Interviewer: The target is a sensory transduction histidine kinase from Rhodopirellula maiorica, possibly just one domain: MPLDDREFCEIIIDFVRRLDPQIAEMRRLVTASATNELIELAHWLKGAGGTVGYSEFTSPSSALVDAARSGSMTECEKCVDAIASIRQRLVVPVLE

The starting nanobody, numbered sequentially along its chain, is: EVQLVESGGGLVQAGGSLRLSCVASGITIRNNYMAWYRQPPGNERDWVATIGRRSTKLADSVKGRFTVSRDNAKNTLYLQMNSLEPEDTATYYCWDILNDIWGQGTLVTVSS

Folding the sequences together gives this model.
Amino acid sequence: MPLDDREFCEIIIDFVRRLDPQIAEMRRLVTASATNELIELAHWLKGAGGTVGYSEFTSPSSALVDAARSGSMTECEKCVDAIASIRQRLVVPVLE
Amino acid sequence: EVQLVESGGGLVQAGGSLRLSCVASGITIRNNYMAWYRQPPGNERDWVATIGRRSTKLADSVKGRFTVSRDNAKNTLYLQMNSLEPEDTATYYCWDILNDIWGQGTLVTVSS
């Protein structure tokens, strides 16, 4: 759902500012085996990513929910790595 | 204690109008990316509208019939629904997208 071009850039910047600490939190939660908190972050990323226009996060977020429910921290880590890889490929606009 | 509270739902005949409100407390929504979603009975939540700082977008199924707006003085998000159809029957939710805050929902029932 892109708005106008400048507002779209602002949304991306704000989303990434939120996403980066949440990816770090996902990694911490995997180490702590905190499955409920992982599921909450995965649901947020699926919804927010889709709403701001980044549907690439949907599949690994859904997989992270499934992995957390099964108790497989190895699979959770793979899903978080996939999410981090998508984040690293994002082109984040600079407003200057 | 951050809350979003929807109101204005109810029973309306097809062709009628309703205005939903989403009042925010504990957070200021003035510049926040907000959305309306709806959940028809027995179905998943569907996106209805998004309001940004300067612009809005509506789902194709509601374009021309629904309008989203914000009153910053009242810290309130609105969804104006005109020309309602039975397919618009759903529980309507407001969402602060980046802060991940959902309202509890307000039921809209459109009778034929």

How does it sit?

Designer: All structures and binding changes here are computed, not observed. The binder lies across a mostly helical surface. Its CDR1 Tyr33 and CDR2 Arg53, Arg54 and Ser55 meet the target's acidic stretch around Glu7, Glu10 and Asp14. Its CDR3 covers the target's Phe15, Arg18, Trp44, Gly47 and Ala48, while framework Trp47 touches target Met1.

Interviewer: The first trial is S55R+N99D+D100N. Binder Ser55 touches the target's Leu3 and hydrogen-bonds to Glu7, Asn99 grazes Arg18, and Asp100 rests on Trp44. Does this strengthen binding?

Designer: No, predicted binding weakens. No reliable pose emerges, so I cannot blame any one replacement.

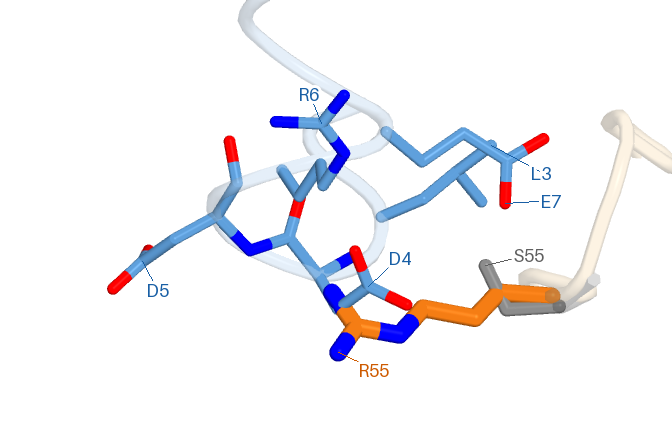
S55R, laid onto the earlier pose near target Leu3, Asp5 and Glu7, with the old side chain gray, the new one orange and target residues blue. Throughout, dashed lines are the polar contacts of just the one model drawn; the text goes by what most predictions agree on, which may be fewer bonds.

Interviewer: Binder Arg53 forms salt bridges with target Glu10 and Asp14, and Ser55 bonds to Glu7. Would R53T+S55R bind any differently?

Designer: Yes, far more weakly in the prediction, with the placement uncertain. Threonine cannot form those salt bridges, which may contribute.

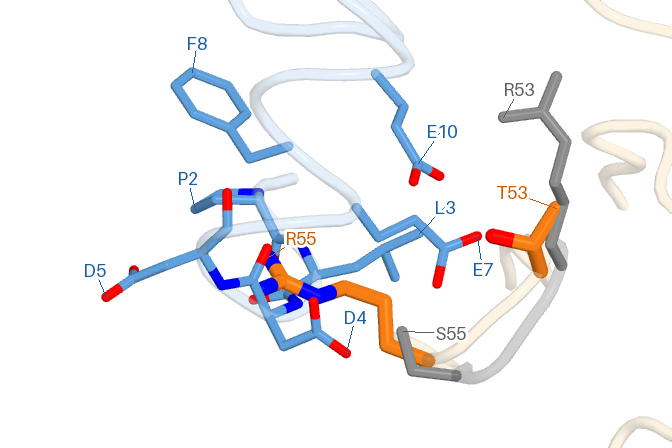
R53T+S55R, laid onto the earlier pose near target Asp5, Glu7 and Glu10.

Interviewer: Take N99D alone, where the binder's asparagine grazes target Arg18. Gain, loss or neutral?

Designer: Neutral, as modelled, so it is not kept. The aspartate also only brushes Arg18, apparently too loosely for the opposite charges to help.

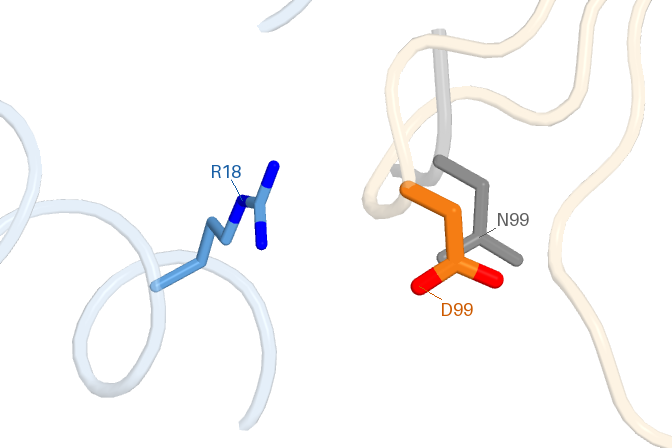
N99D beside target Arg18.

Interviewer: In R53K+L98P, binder Arg53 pairs with Glu10 and Asp14, while Leu98 lies against Asp14 and Phe15 and makes a backbone hydrogen bond with Arg18. Does this improve binding?

Designer: No, predicted binding is much weaker, and the pose is unresolved. Lysine keeps the charge but offers fewer hydrogen bonds, and proline constrains the backbone. Either could matter.

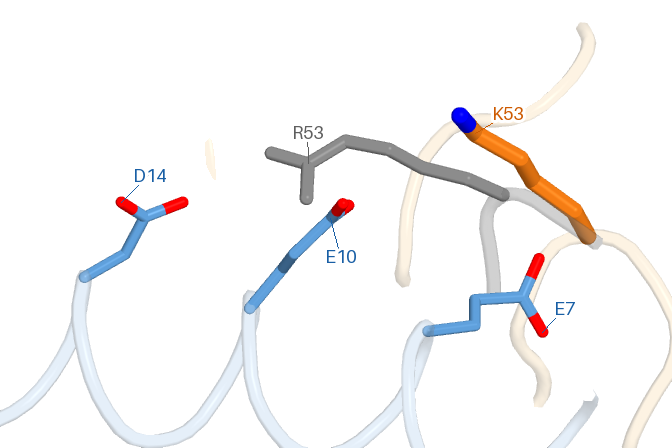
R53K near target Glu7, Glu10 and Asp14.

Interviewer: Binder Tyr33 contacts Glu7, Ile11 and Asp14, and Asp100 contacts Trp44. Would Y33D+D100N make a difference?

Designer: Yes, it is predicted to bind more strongly and becomes the working design. The pose shifts, bringing binder Thr50 onto target Phe8 and Ile11. Asn100 stays on Trp44, and Asp33 touches Ile11 and Asp14 despite sharing the latter's charge. The new seating may explain the gain, but neither replacement can claim it alone.

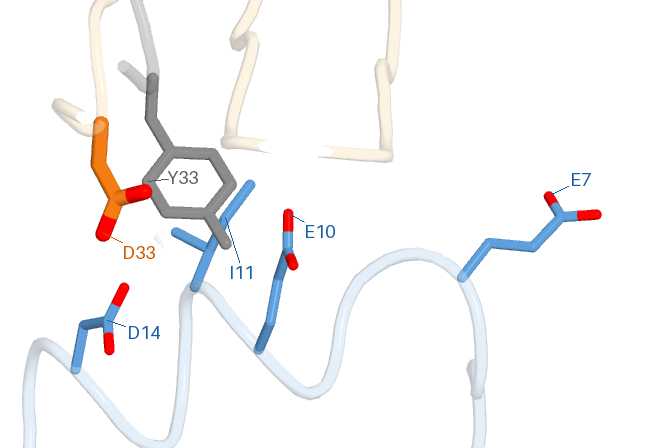
Y33D among target Glu7, Glu10, Ile11 and Asp14.

Interviewer: Binder Ser55 now hydrogen-bonds to Glu10 and the backbone of Glu7. How would you label S55G?

Designer: A predicted loss. Glycine only skims Glu7 and Ile11, and binder Arg53 and Arg54 lose backbone hydrogen bonds with Glu10. The serine probably steadies the loop in this pose.

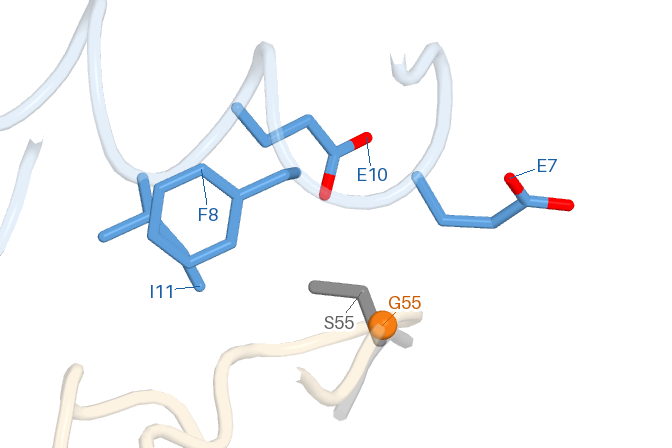
S55G near target Glu7, Phe8, Glu10 and Ile11.

Interviewer: Binder Asp33 sits against Ile11 and the like-charged Asp14. Does D33T tighten binding?

Designer: No, computed binding weakens. Threonine touches only Ile11, the pose moves, and binder Arg53 loses its salt bridge to Asp14. Those losses seem to outweigh any relief from repulsion.

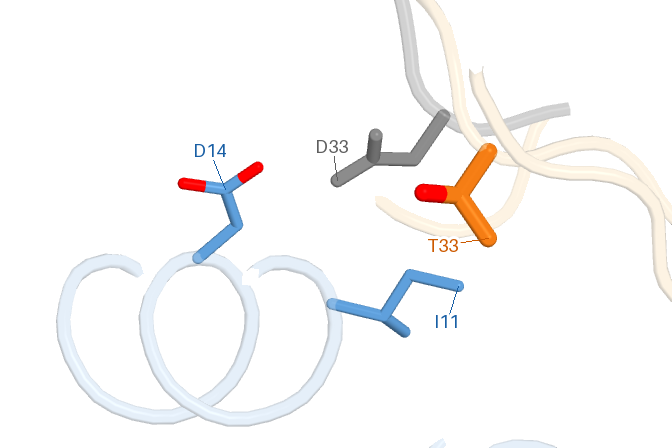
D33T beside target Ile11 and Asp14.

Interviewer: Next comes T50V+G52D+L98N. Binder Thr50 contacts Phe8 and Ile11, Gly52 lightly touches Glu10 and Ile11, and Leu98 meets Asp14 and Arg18. Would binding differ?

Designer: Yes, it is expected to be far weaker, with no dependable pose. Aspartate near Glu10 or the loss of leucine's greasy surface could be responsible.

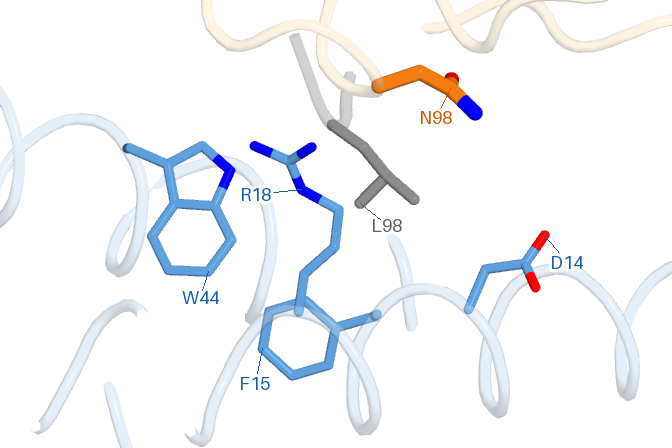
L98N near target Asp14, Phe15, Arg18 and Trp44.

Interviewer: And T50V alone, where the binder's threonine lies on Phe8 and Ile11: gain, loss or neutral?

Designer: A predicted gain, and it joins the working design. Valine keeps those contacts while trading a hydroxyl for a methyl, which likely suits such nonpolar partners. That points to the other replacements for the previous loss.

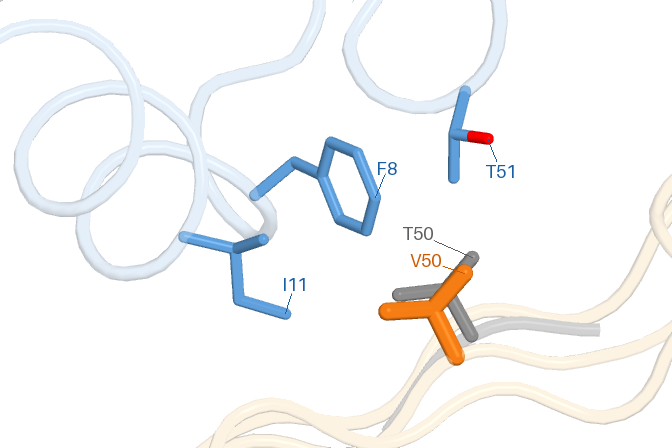
T50V near target Phe8, Ile11 and Thr51.

Interviewer: Binder Gly52 skims Glu10 and Ile11, Ile97 touches Ala48 and makes a backbone hydrogen bond with Trp44, and Asn100 leans on Trp44. Does G52P+I97V+N100I strengthen binding?

Designer: No, modelled binding falls sharply. Without a trustworthy pose, the cause stays open.

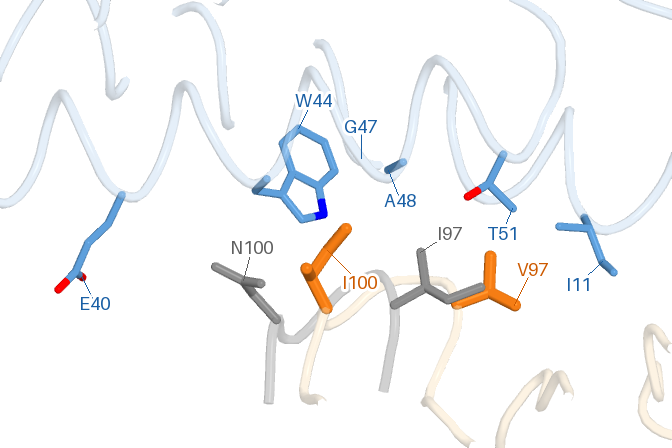
I97V and N100I near target Trp44, Gly47 and Ala48.

Interviewer: Binder Ser55 hydrogen-bonds to Glu10 in the working design. Would S55R by itself change anything?

Designer: Yes, predicted binding is weaker. Arginine rests against Glu7 without a salt bridge, so it seems to give up the serine's bond for little return.

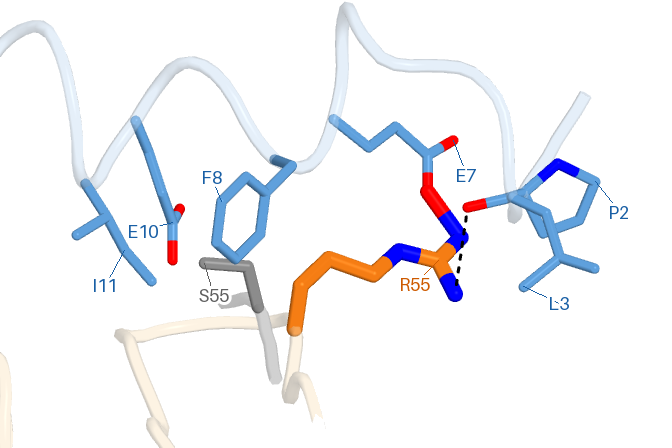
S55R near target Glu7, Phe8 and Glu10.

Interviewer: How would you label D33Y+S55R, with binder Asp33 against Ile11 and Asp14, and Ser55 bonded to Glu10?

Designer: A large predicted loss. Tyr33 hydrogen-bonds to Asp14 and Arg55 forms a salt bridge with Asp5, yet binder Val50 leaves Ile11 and Arg53 loses contacts with Glu10. Tyrosine appears to deepen the loss here, perhaps by disturbing that fit.

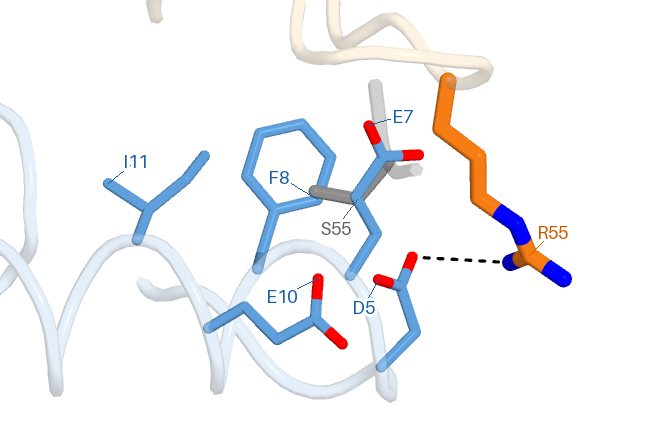
S55R near target Asp5, Glu7 and Glu10.

Interviewer: Consider D33Y+W95L+N99D. Binder Asp33 touches Ile11 and Asp14, Trp95 covers Gly47 and Ala48, and Asn99 has no stable partner. Does this improve binding?

Designer: Yes, in the prediction, and all three are carried forward. Tyr33 hydrogen-bonds to Asp14, Asp99 forms a salt bridge with Arg18, and Leu95 just brushes Thr51. The pose shifts, putting binder Trp47 and Val50 on target Met1, while binder Tyr37 loses its bond to Thr51. The smaller leucine may permit this, though no variant isolates it.

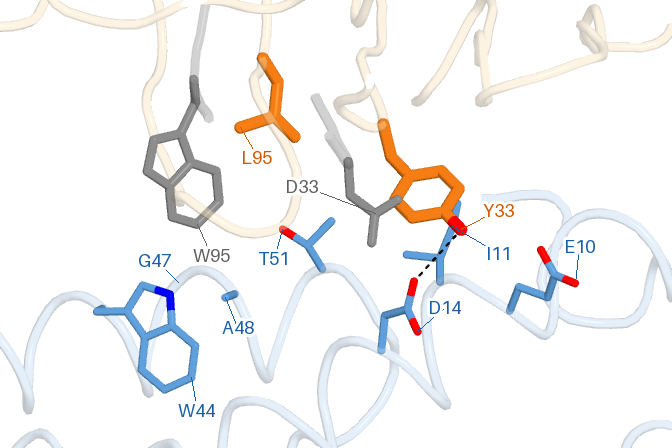
D33Y and W95L near target Ile11, Asp14, Gly47, Ala48 and Thr51.

Interviewer: Binder Ser55 now only grazes Glu7 and Phe8. Would S55T bind differently?

Designer: No, the computed binding is essentially unchanged, so serine stays. Threonine makes the same faint contacts, probably being too short to do more.

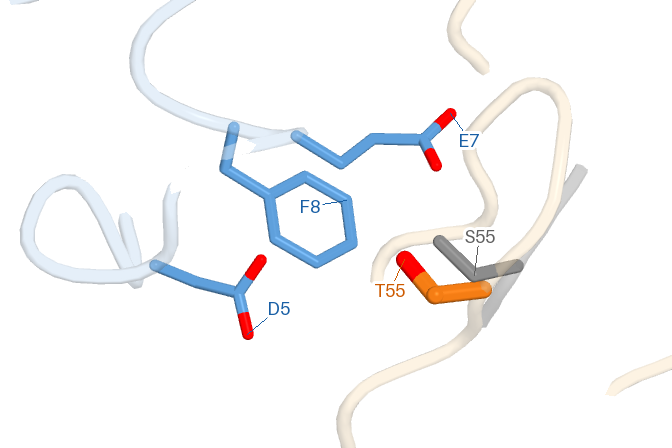
S55T near target Asp5, Glu7 and Phe8.

Interviewer: From that same lightly touching serine, is S55R a gain, a loss or neutral?

Designer: A predicted gain, and it enters the working design. Arg55 forms a salt bridge with Glu7, and binder Lys57 gains contact with Asp5. Unlike before, the serine has no hydrogen bond to surrender, which may explain the reversal.

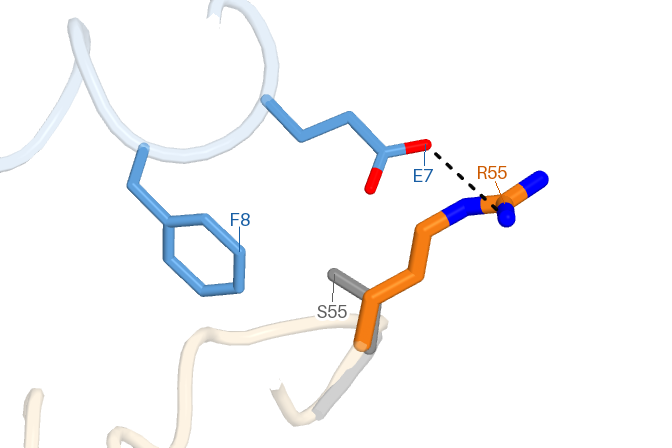
S55R beside target Glu7 and Phe8.

Interviewer: Binder Tyr33 lies against Glu10, Ile11 and Asp14, hydrogen-bonding to Asp14. Does Y33L strengthen binding?

Designer: No, predicted binding is far weaker. Leucine keeps Glu10 and Ile11 but loses Asp14, and binder Ile97 comes off Ile11. As with threonine, losing touch with Asp14 seems costly.

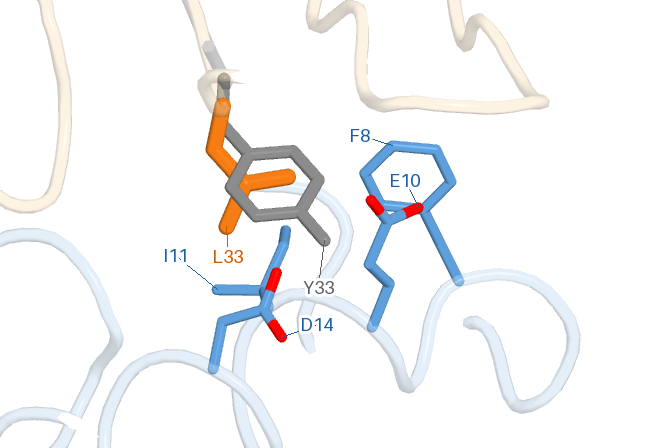
Y33L near target Phe8, Glu10, Ile11 and Asp14.

Interviewer: Which design is best overall?

Designer: The one carrying T50V+S55R+W95L+N99D+D100N. It has a confidently modelled interface and is predicted to bind far better than the start: EVQLVESGGGLVQAGGSLRLSCVASGITIRNNYMAWYRQPPGNERDWVAVIGRRRTKLADSVKGRFTVSRDNAKNTLYLQMNSLEPEDTATYYCLDILDNIWGQGTLVTVSS

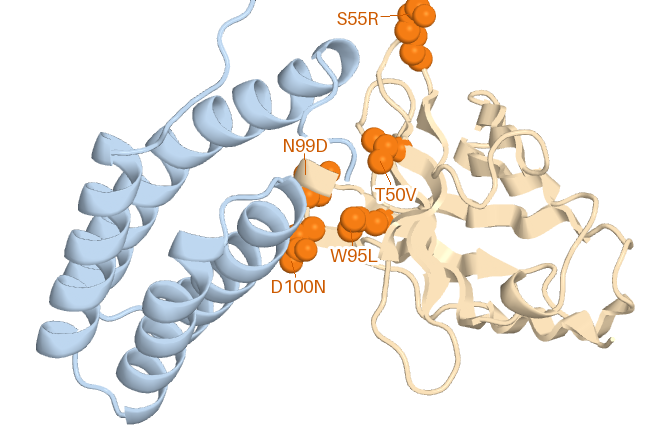
The final complex, with the target pale blue, the binder pale orange and side chains that differ from the start as orange spheres.

Interviewer: What does this target want from a binder?

Designer: The predictions favor charged partners around nonpolar packing. Binder Arg53, Arg55 and Lys57 pair with target Asp14, Glu7 and Asp5, while binder Asp99 pairs with Arg18. Binder Tyr33 spans Ile11 and hydrogen-bonds to Asp14. Hydrophobic Trp47, Val50, Ile97 and Leu98 cover the target's Met1, Pro2, Phe8, Ile11 and Phe15, and binder Asn100 rests on Gly47 and Ala48.

They disfavor side chains at binder position 33 that miss Asp14. Replacing binder Gly52, Arg53, Ile97 or Leu98 also looks risky, though these changed only in combinations. Avoid assuming that opposite charge is enough: Arg55 and Asp99 find their final partners only after the pose shifts.